Designing a minibinder against a bacterial DUF1778 protein

A methionine, with its long, flexible, oily side chain, sits on a helix of our target, a bacterial DUF1778 domain-containing protein. Leucines, arginines and loop phenylalanines share the site with it.

Target sequence: MKKATKLLQLQIRVSPDEKAAIQRAAKHAGMGMSEWILSHILSTGTQRFHQLLGQLKRDKDKRYLLSELHDLFHTATRKEFEQMVANPPGVRLLPYWENYVAAMIEYTANQKGTSPPAWVREIKPLSQPVFGTDLMSLRLYLLTHSPPPFRYRNIFIDSTVGKRV

Starting binder: SEEEVRRDFEYVKNALRRLARKFGLDPDKAEERLREVGKIVPYKTLRWFVREVVESGDEEEEGELVRFFAQ

Folding the sequences together gives this model.
């Protein structure tokens, strides 16, 4: 047994017109039908990412959404993550949340051994620090213990907050 | 710029050394720790943080701040 990327089969019933349409799309994209289908289906992470950002703009309670976003990024492979964040979202977030998401992407890119996309790097860091607490002892701790992408954007948070809610 | 970084460092250094003397702690140790923390946190950010504490006039917070650097 060697490193085979595809050990299993998935079969779907399609009409002749459906098969022809998929073949044309795959050929246009320069890939096989199976590869094209999988890339299209598995790109739901991209749609979920954009949906979460839309919700982040609207919803008052951000905690759950940030936890969902963290999980989405964490469970993605390197290639899935790169595809997921390749294009800027269609929503405009307030500067704090824009920077928070940017830092999450930068953090995840580092963890997966890749680079953040250009649109993330173009987001201007906050001009002054924001802390998630008023407790002085915790604020001092966060100065040096917030993950680097967040610190550089002037966001001081505990690295474990997004993981558990 | 380098000049802005130097000005920010000097502000924080002078504030922390003064607080260390006020609280009976070693000003040289506070400066040493400032240089170490400065490798992680920009001096502009530290300046903002230290200025906020000093301008509040809250001696308990000032003590916490300087002990973080000088202990």
């Amino acid at each position: 047994m060697k490193k085979a990327t595809k050990l299993l089969q998935l079969q779907i019933r399609v009409s002749p017109d459906e098969k022809a349409a998929i073949q044309r799309a795959a050929k246009h994209a320069g890939m096989g039908m199976s590869e094209w289908i999988l890339s299209h289906i598995l790109s739901t992470g991209t749609q979920r990412f954009h949906q979460l950002l839309g919700q982040l703009k609207r919803d008052k309670d951000k905690r759950y959404l940030l936890s969902e976003l963290h999980d989405l990024f964490h469970t993605a492979t390197r290639k899935e993550f790169e595809q997921m964040v390749a294009n800027p979202p269609g929503v405009r977030l307030l500067p704090y949340w824009e920077n928070y998401v940017a830092a999450m992407i930068e953090y995840t890119a580092n963890q997966k051994g890749t680079s953040p996309p250009a649109w993330v790097r173009e987001i201007k860091p906050l001009s002054q620090p924001v802390f998630g607490t008023d407790l002085m002892s915790l604020r001092l701790y966060l100065l040096t213990h917030s993950p680097p992408p967040f610190r550089y954007r002037n966001i001081f948070i505990d690295s474990t907050v997004g993981k558990r809610v | 710029s380098e000049e802005e970084v130097r000005r920010d460092f000097e502000y924080v250094k002078n504030a922390l050394r003064r607080l260390a003397r006020k609280f009976g702690l070693d000003p040289d140790k506070a400066e040493e720790r400032l240089r170490e923390v400065g490798k992680i946190v920009p001096y502009k950010t530290l300046r903002w943080f230290v200025r906020e504490v000093v301008e509040s006039g809250d001696e308990e917070e000032e003590g916490e701040l300087v002990r973080f650097f000088a202990q």

All structures and binding outcomes here are computed, so experiments might tell a different story. The binder has 71 residues, and every residue named with a higher number is the target's. Each step edits the running best, initially the starting binder, and only improvements are carried forward.

1. Problem: Val37 touches Thr144, Val53 touches Met136, and Phe68 rests on Leu140. What happens to binding with V37S, V53T and F68L? Solution: Predicted binding falls sharply. No reliable complex emerges, perhaps because the edits together remove too much nonpolar surface.

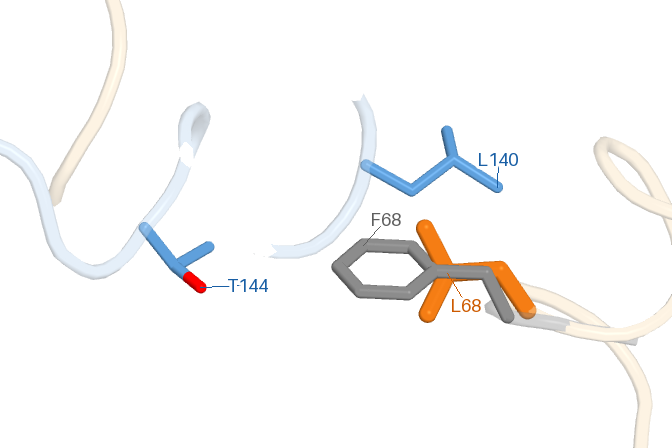
F68L near Leu140 and Thr144, with the old side chain gray, the new one orange and target residues blue. Each close-up shows one of several predicted models, with close polar atoms joined by dashes; the description keeps to bonds found in a majority of the models.

2. Problem: Phe49, in binder helix 3, lies against Phe131, Met136, Arg139, Leu140 and Leu143. Should we expect F49L to boost binding? Solution: Yes, a boost is predicted, and the edit is kept. Leu49 retains Met136 and Leu143, while Ile40 gains Thr144. The smaller side chain may let the binder settle differently.

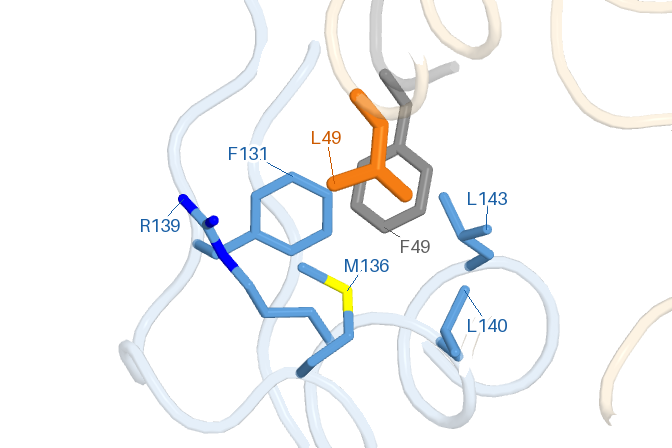
F49L with target Phe131, Met136, Arg139, Leu140 and Leu143.

3. Problem: Trp48 meets Pro129 and Phe131. Glu61 and Glu64 touch Met136, and Glu64 hydrogen-bonds to the Ser137 backbone. Which binds more strongly, the running best or W48Y, E61Y and E64F? Solution: The running best, by a wide predicted margin. The variant's placement is uncertain; two new rings may crowd Met136.

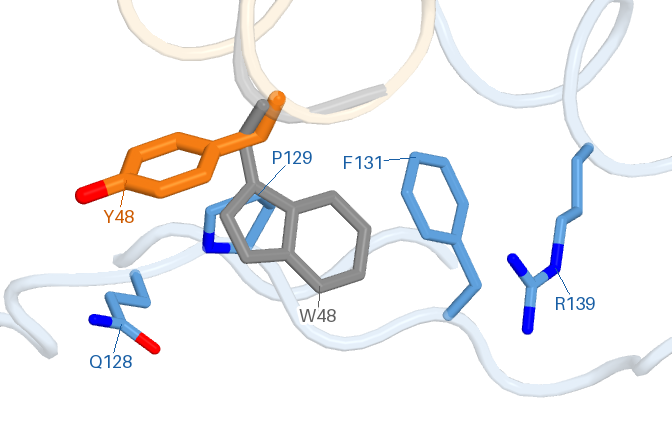
W48Y with target Gln128, Pro129 and Phe131.

4. Problem: Ile40 contacts Thr144 and Arg151, Val41 contacts Leu143, and Leu65 grazes Leu140. Do I40H, V41F and L65W improve binding? Solution: No, modelled binding declines steeply. There is no dependable structure to inspect, but the added bulk plausibly fits poorly.

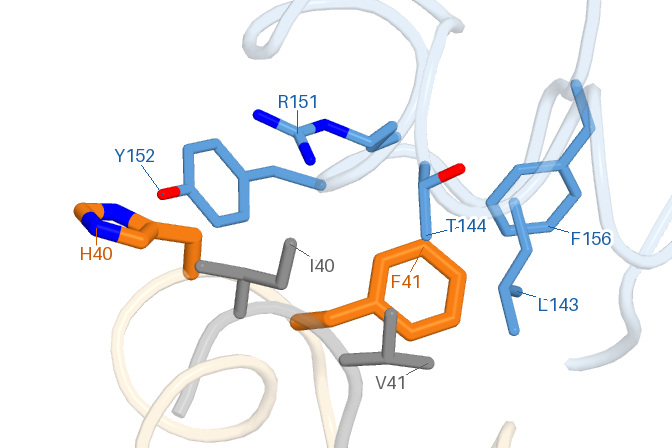
V41F and I40H with target Leu143, Thr144 and Arg151.

5. Problem: Leu49 touches Met136 and Leu143, Glu52 forms a salt bridge with Arg139, and Glu64 meets Met136 and Ser137. Would L49F, E52K and E64L bind better or worse? Solution: About the same, as predicted. Phe49 regains its broad contacts, Lys52 leaves Arg139, and Leu64 keeps only Met136. Gains and losses may cancel.

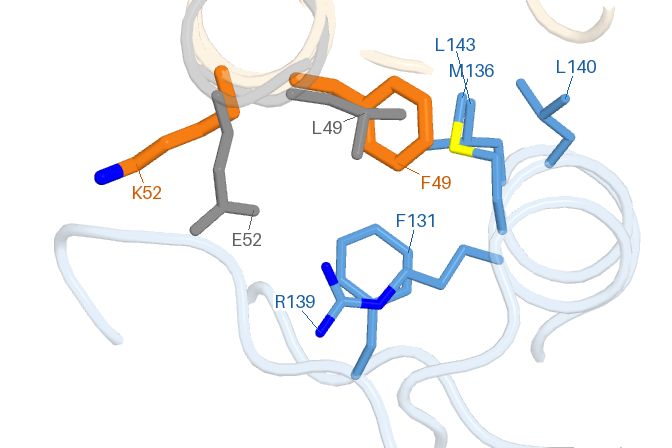
L49F and E52K with target Met136, Arg139 and Leu143.

6. Problem: Lys44 brushes Ser127, Leu46 sits against Leu143, and Phe68 against Leu140. What follows from K44V, L46F and F68D? Solution: Computed binding drops heavily. The binder finds no convincing position. A carboxylate beside oily Leu140 is one suspect, though it is not tested alone.

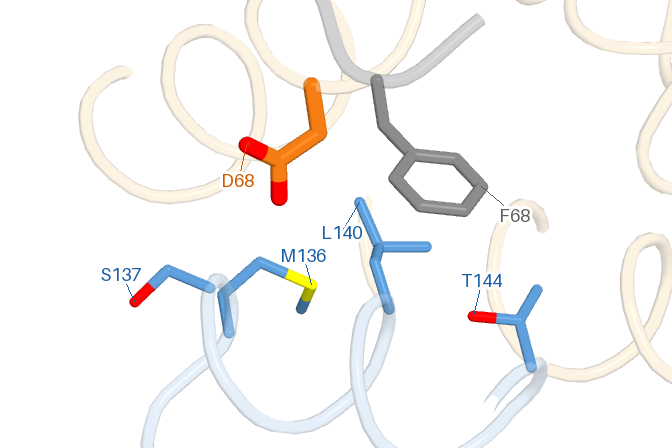
F68D with target Met136, Ser137, Leu140 and Thr144.

7. Problem: Val41 touches Leu143, Leu49 spans Met136 and Leu143, and Leu65 skims Leu140. Should V41M, L49F and L65F strengthen binding? Solution: No, expect a large decline. The predicted docking is unreliable, possibly because three larger side chains overfill the space around these target leucines.

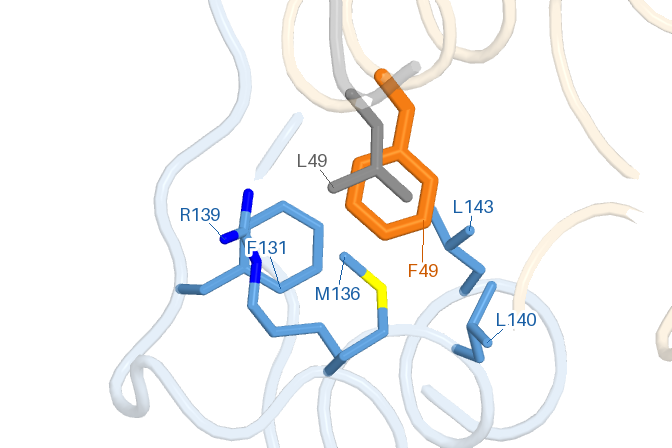
L49F with target Met136, Leu140 and Leu143.

8. Problem: Glu52, in helix 3, pairs with Arg139. How does E52Y rank against the running best? Solution: The running best is predicted to bind more strongly. Tyr52 trades the salt bridge for contact with Met136. Since Lys52 loses that bridge in step 5 without net harm, the ring itself may be the trouble.

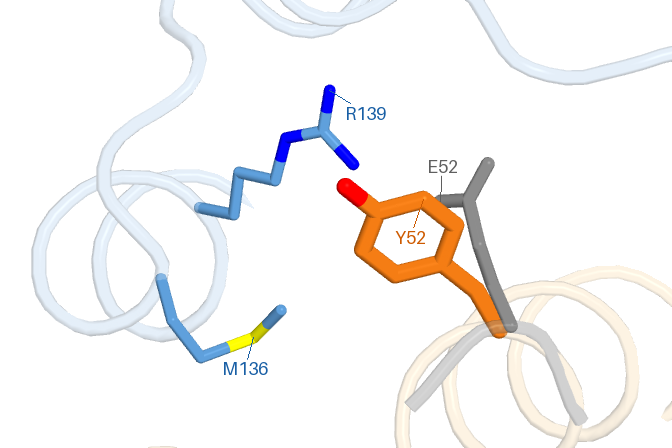
E52Y with target Met136 and Arg139.

9. Problem: Leu46 contacts Leu143, while Lys44 and Leu65 just reach Ser127 and Leu140, respectively. Is binding improved by K44Q, L46F and L65M? Solution: No, it is predicted to be far weaker. No clear arrangement emerges. L46F also appears in step 6, hinting that a ring fits badly here.

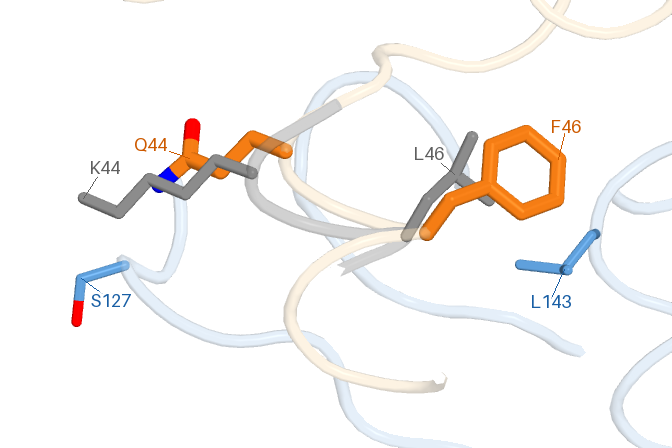
L46F and K44Q with target Ser127 and Leu143.

10. Problem: Lys13, in helix 1, has no lasting target contact, Lys44 brushes Ser127, and Leu49 meets Met136 and Leu143. Would K13R, K44R and L49F help or hurt? Solution: Neither; modelled binding holds level. The arginines stay unengaged. Phe49 reaches more of the target, but Val41 loses Leu143, perhaps offsetting that.

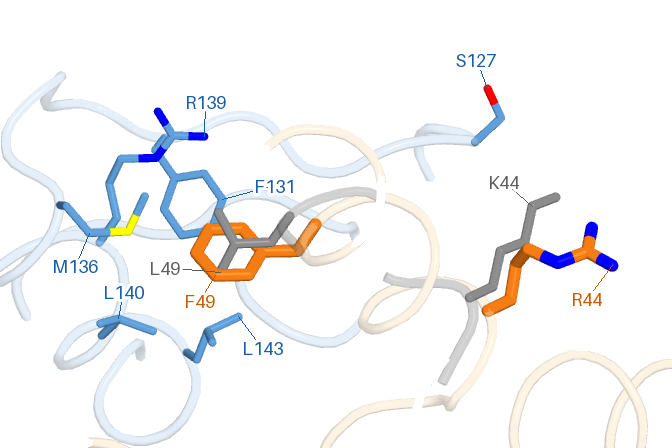
L49F and K44R with target Ser127, Met136 and Leu143.

11. Problem: Ile40 lies against Thr144 and Arg151, Lys44 grazes Ser127, and Glu64 meets Met136 and Ser137. What do I40D, K44T and E64T do? Solution: Predicted binding decreases. Asp40 hardly reaches Arg151, Thr44 is unengaged, and Leu49 loses Leu143. Thr64 touches Met136 and Ser137 without the hydrogen bond. Position 40 may need nonpolar bulk more than a charge complementary to Arg151.

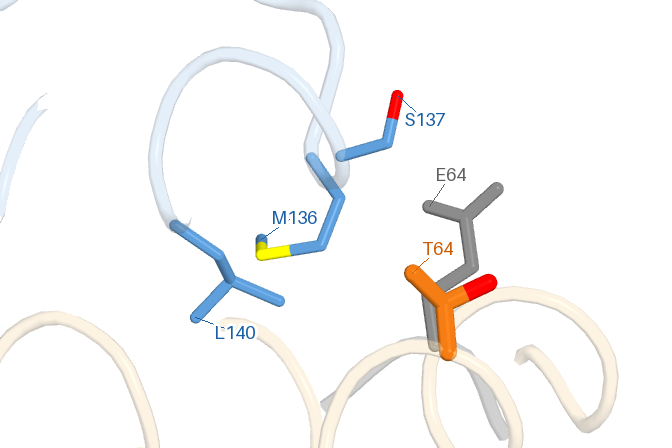
E64T with target Met136, Ser137 and Leu140.

12. Problem: Lys22, in helix 1, has no stable target partner, Lys44 skims Ser127, and Glu64 touches Met136 and bonds to Ser137. Should K22R, K44R and E64Q boost binding? Solution: Yes, a gain is predicted, and all three carry forward. Neither arginine holds the target, and Gln64 keeps only Met136, so the contacts do not explain the gain.

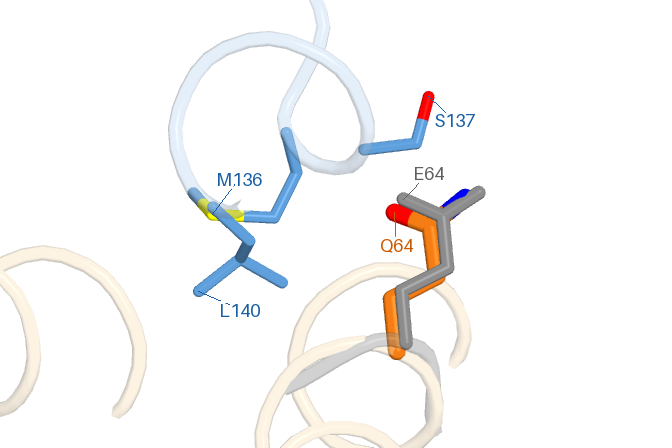
E64Q with target Met136, Ser137 and Leu140.

13. Problem: Glu52 pairs with Arg139, while loop residue Pro42 and helix 4's Glu62 lack steady target partners. Which is stronger, the running best or P42S, E52Q and E62K? Solution: The variant is predicted stronger and becomes the running best. None of the new residues engages the target steadily, but Val41 gains Phe156 and Trp48 loses Phe131. Replacing proline may relax the loop, though no edit is isolated.

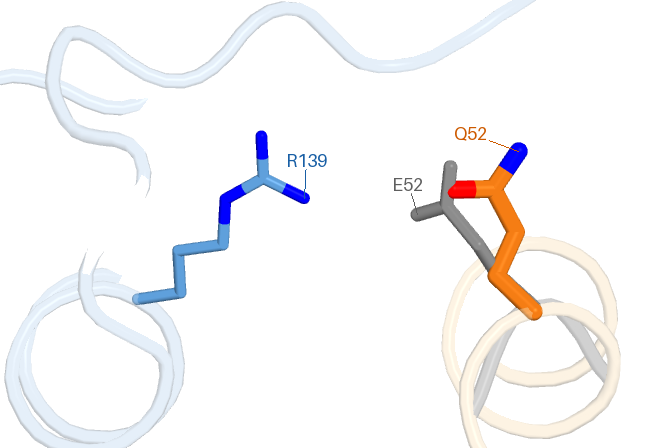
E52Q with target Arg139.

14. Problem: Ile40 touches Thr144 and Arg151, hydrogen-bonding to the latter through its backbone. Val41 nestles among Leu143, Arg151 and Phe156, and Phe68 covers Leu140. Do I40V, V41W and F68I improve binding? Solution: No, computed binding declines greatly. The binder cannot be placed reliably; tryptophan may be too large for valine's niche.

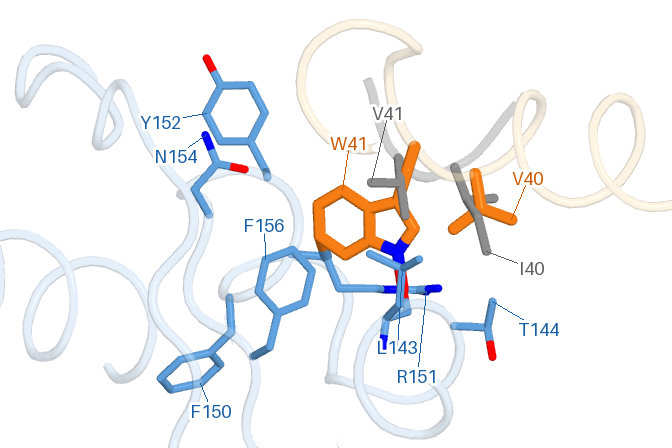
V41W and I40V with target Leu143, Arg151 and Phe156.

15. Problem: Ser1, at the binder's tip, makes no lasting target contact. Would S1N bind better or worse? Solution: Neither, by prediction. Asn1 is equally unengaged, which probably explains the tie, although Trp48 regains Phe131.

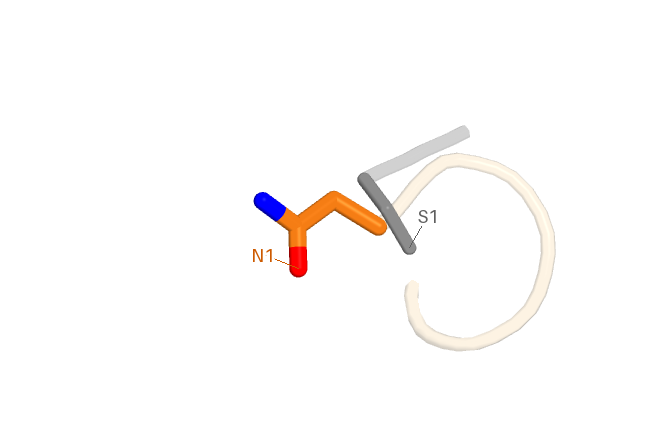
S1N, with no target residue near enough to draw.

16. Problem: Leu46 rests on Leu143, while Phe68 and, faintly, Leu65 touch Leu140. What happens with L46R, L65Y and F68R? Solution: Predicted binding plunges. No trustworthy complex forms, plausibly because charged arginines are costly to bury against leucines.

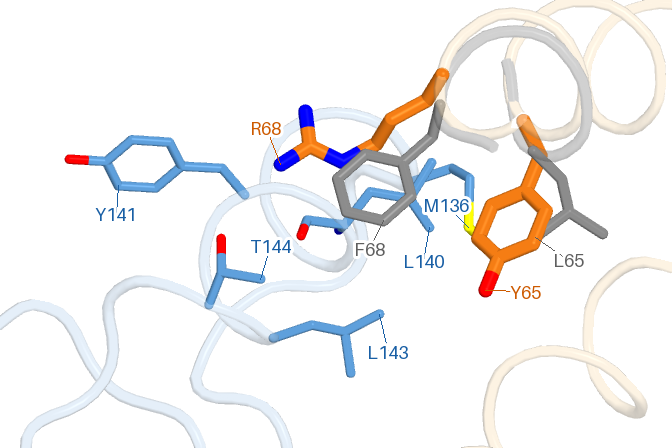
F68R and L65Y, laid onto the earlier design's pose, with target Leu140, Tyr141 and Leu143.

17. Problem: Leu49 now contacts Phe131, Met136 and Leu143, Gln64 touches Met136, and loop residue Asp58 has no regular target partner. Should L49F, D58S and Q64L boost binding? Solution: No, expect little change. Phe49 adds Arg139 and Leu140, Leu64 keeps Met136, and Ser58 stays free. Val37 gains Thr144 as Val41 loses Leu143, suggesting an even trade.

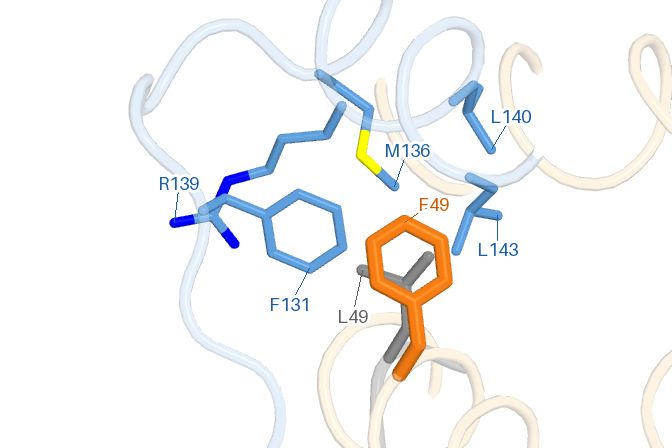
L49F with target Phe131, Arg139 and Leu140.

18. Problem: Leu65, in helix 4, only grazes Leu140. How does L65R rank against the running best? Solution: The running best is predicted to bind far more strongly. The variant has no well-defined placement. So light a contact hardly explains this; Leu65 may support the binder's own fold, or sit where a charge would be buried.

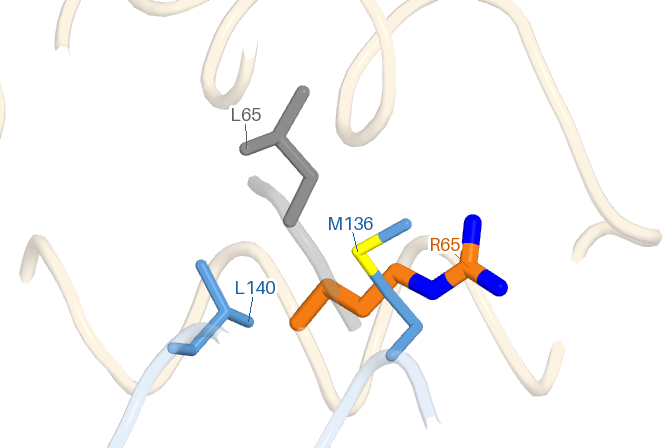
L65R with target Met136 and Leu140.

19. Problem: Thr45 touches Pro129 and Phe156 and hydrogen-bonds to Asn154, Gln64 meets Met136, and Phe68 covers Leu140. Do T45V, Q64W and F68G improve binding? Solution: No, modelled binding is much weaker. Val45 keeps the packing without the bond, Trp64 touches Met136 and Ser137, and Gly68 scarcely reaches Leu140. Val41 loses Phe156, Trp48 loses Gln128, and Glu61 loses Met136. The missing hydroxyl and phenyl ring may both matter.

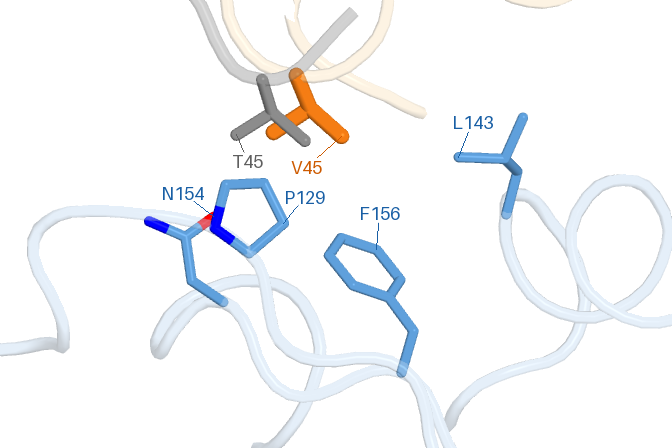
T45V with target Pro129, Asn154 and Phe156.

The overall best comes from step 13 and carries K22R, P42S, K44R, F49L, E52Q, E62K and E64Q. It is predicted to bind far better than the start, with a confidently modelled interface.

Final sequence: SEEEVRRDFEYVKNALRRLARRFGLDPDKAEERLREVGKIVSYRTLRWLVRQVVESGDEEEKGQLVRFFAQ

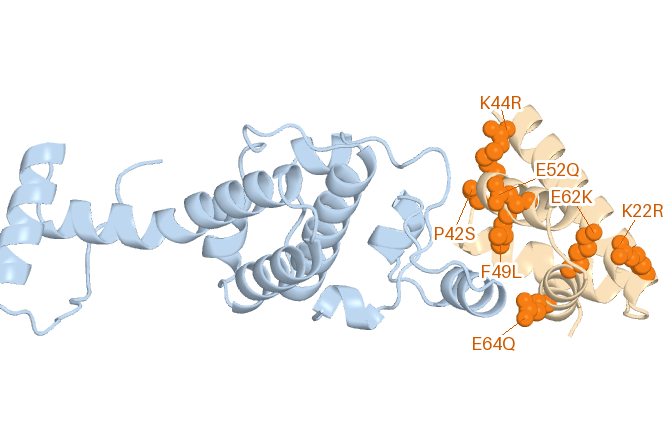
The final complex, with the target pale blue, the binder pale orange and side chains changed from the start as orange spheres.

The predictions favor a closely fitted nonpolar face over the target's Met136, Leu140 and Leu143, supplied by binder Leu46, Leu49, Val53 and Phe68, with Glu61 and Gln64 also lying against Met136. Leucine beats phenylalanine at position 49 when tested alone, although phenylalanine ties in several combinations. Beside this face, Ile40 meets Thr144 and Arg151, compact Val41 reaches Leu143 and Phe156, Thr45 hydrogen-bonds to Asn154, and Trp48 covers Gln128 and Pro129. A salt bridge to Arg139 appears dispensable.

The clearest things to avoid are arginine at binder position 65 and tyrosine at 52. With less certainty, because the edits come in groups, the predictions also disfavor extra bulk at 41, 46 and 65, aspartate at 40, and a smaller or charged residue in place of Phe68.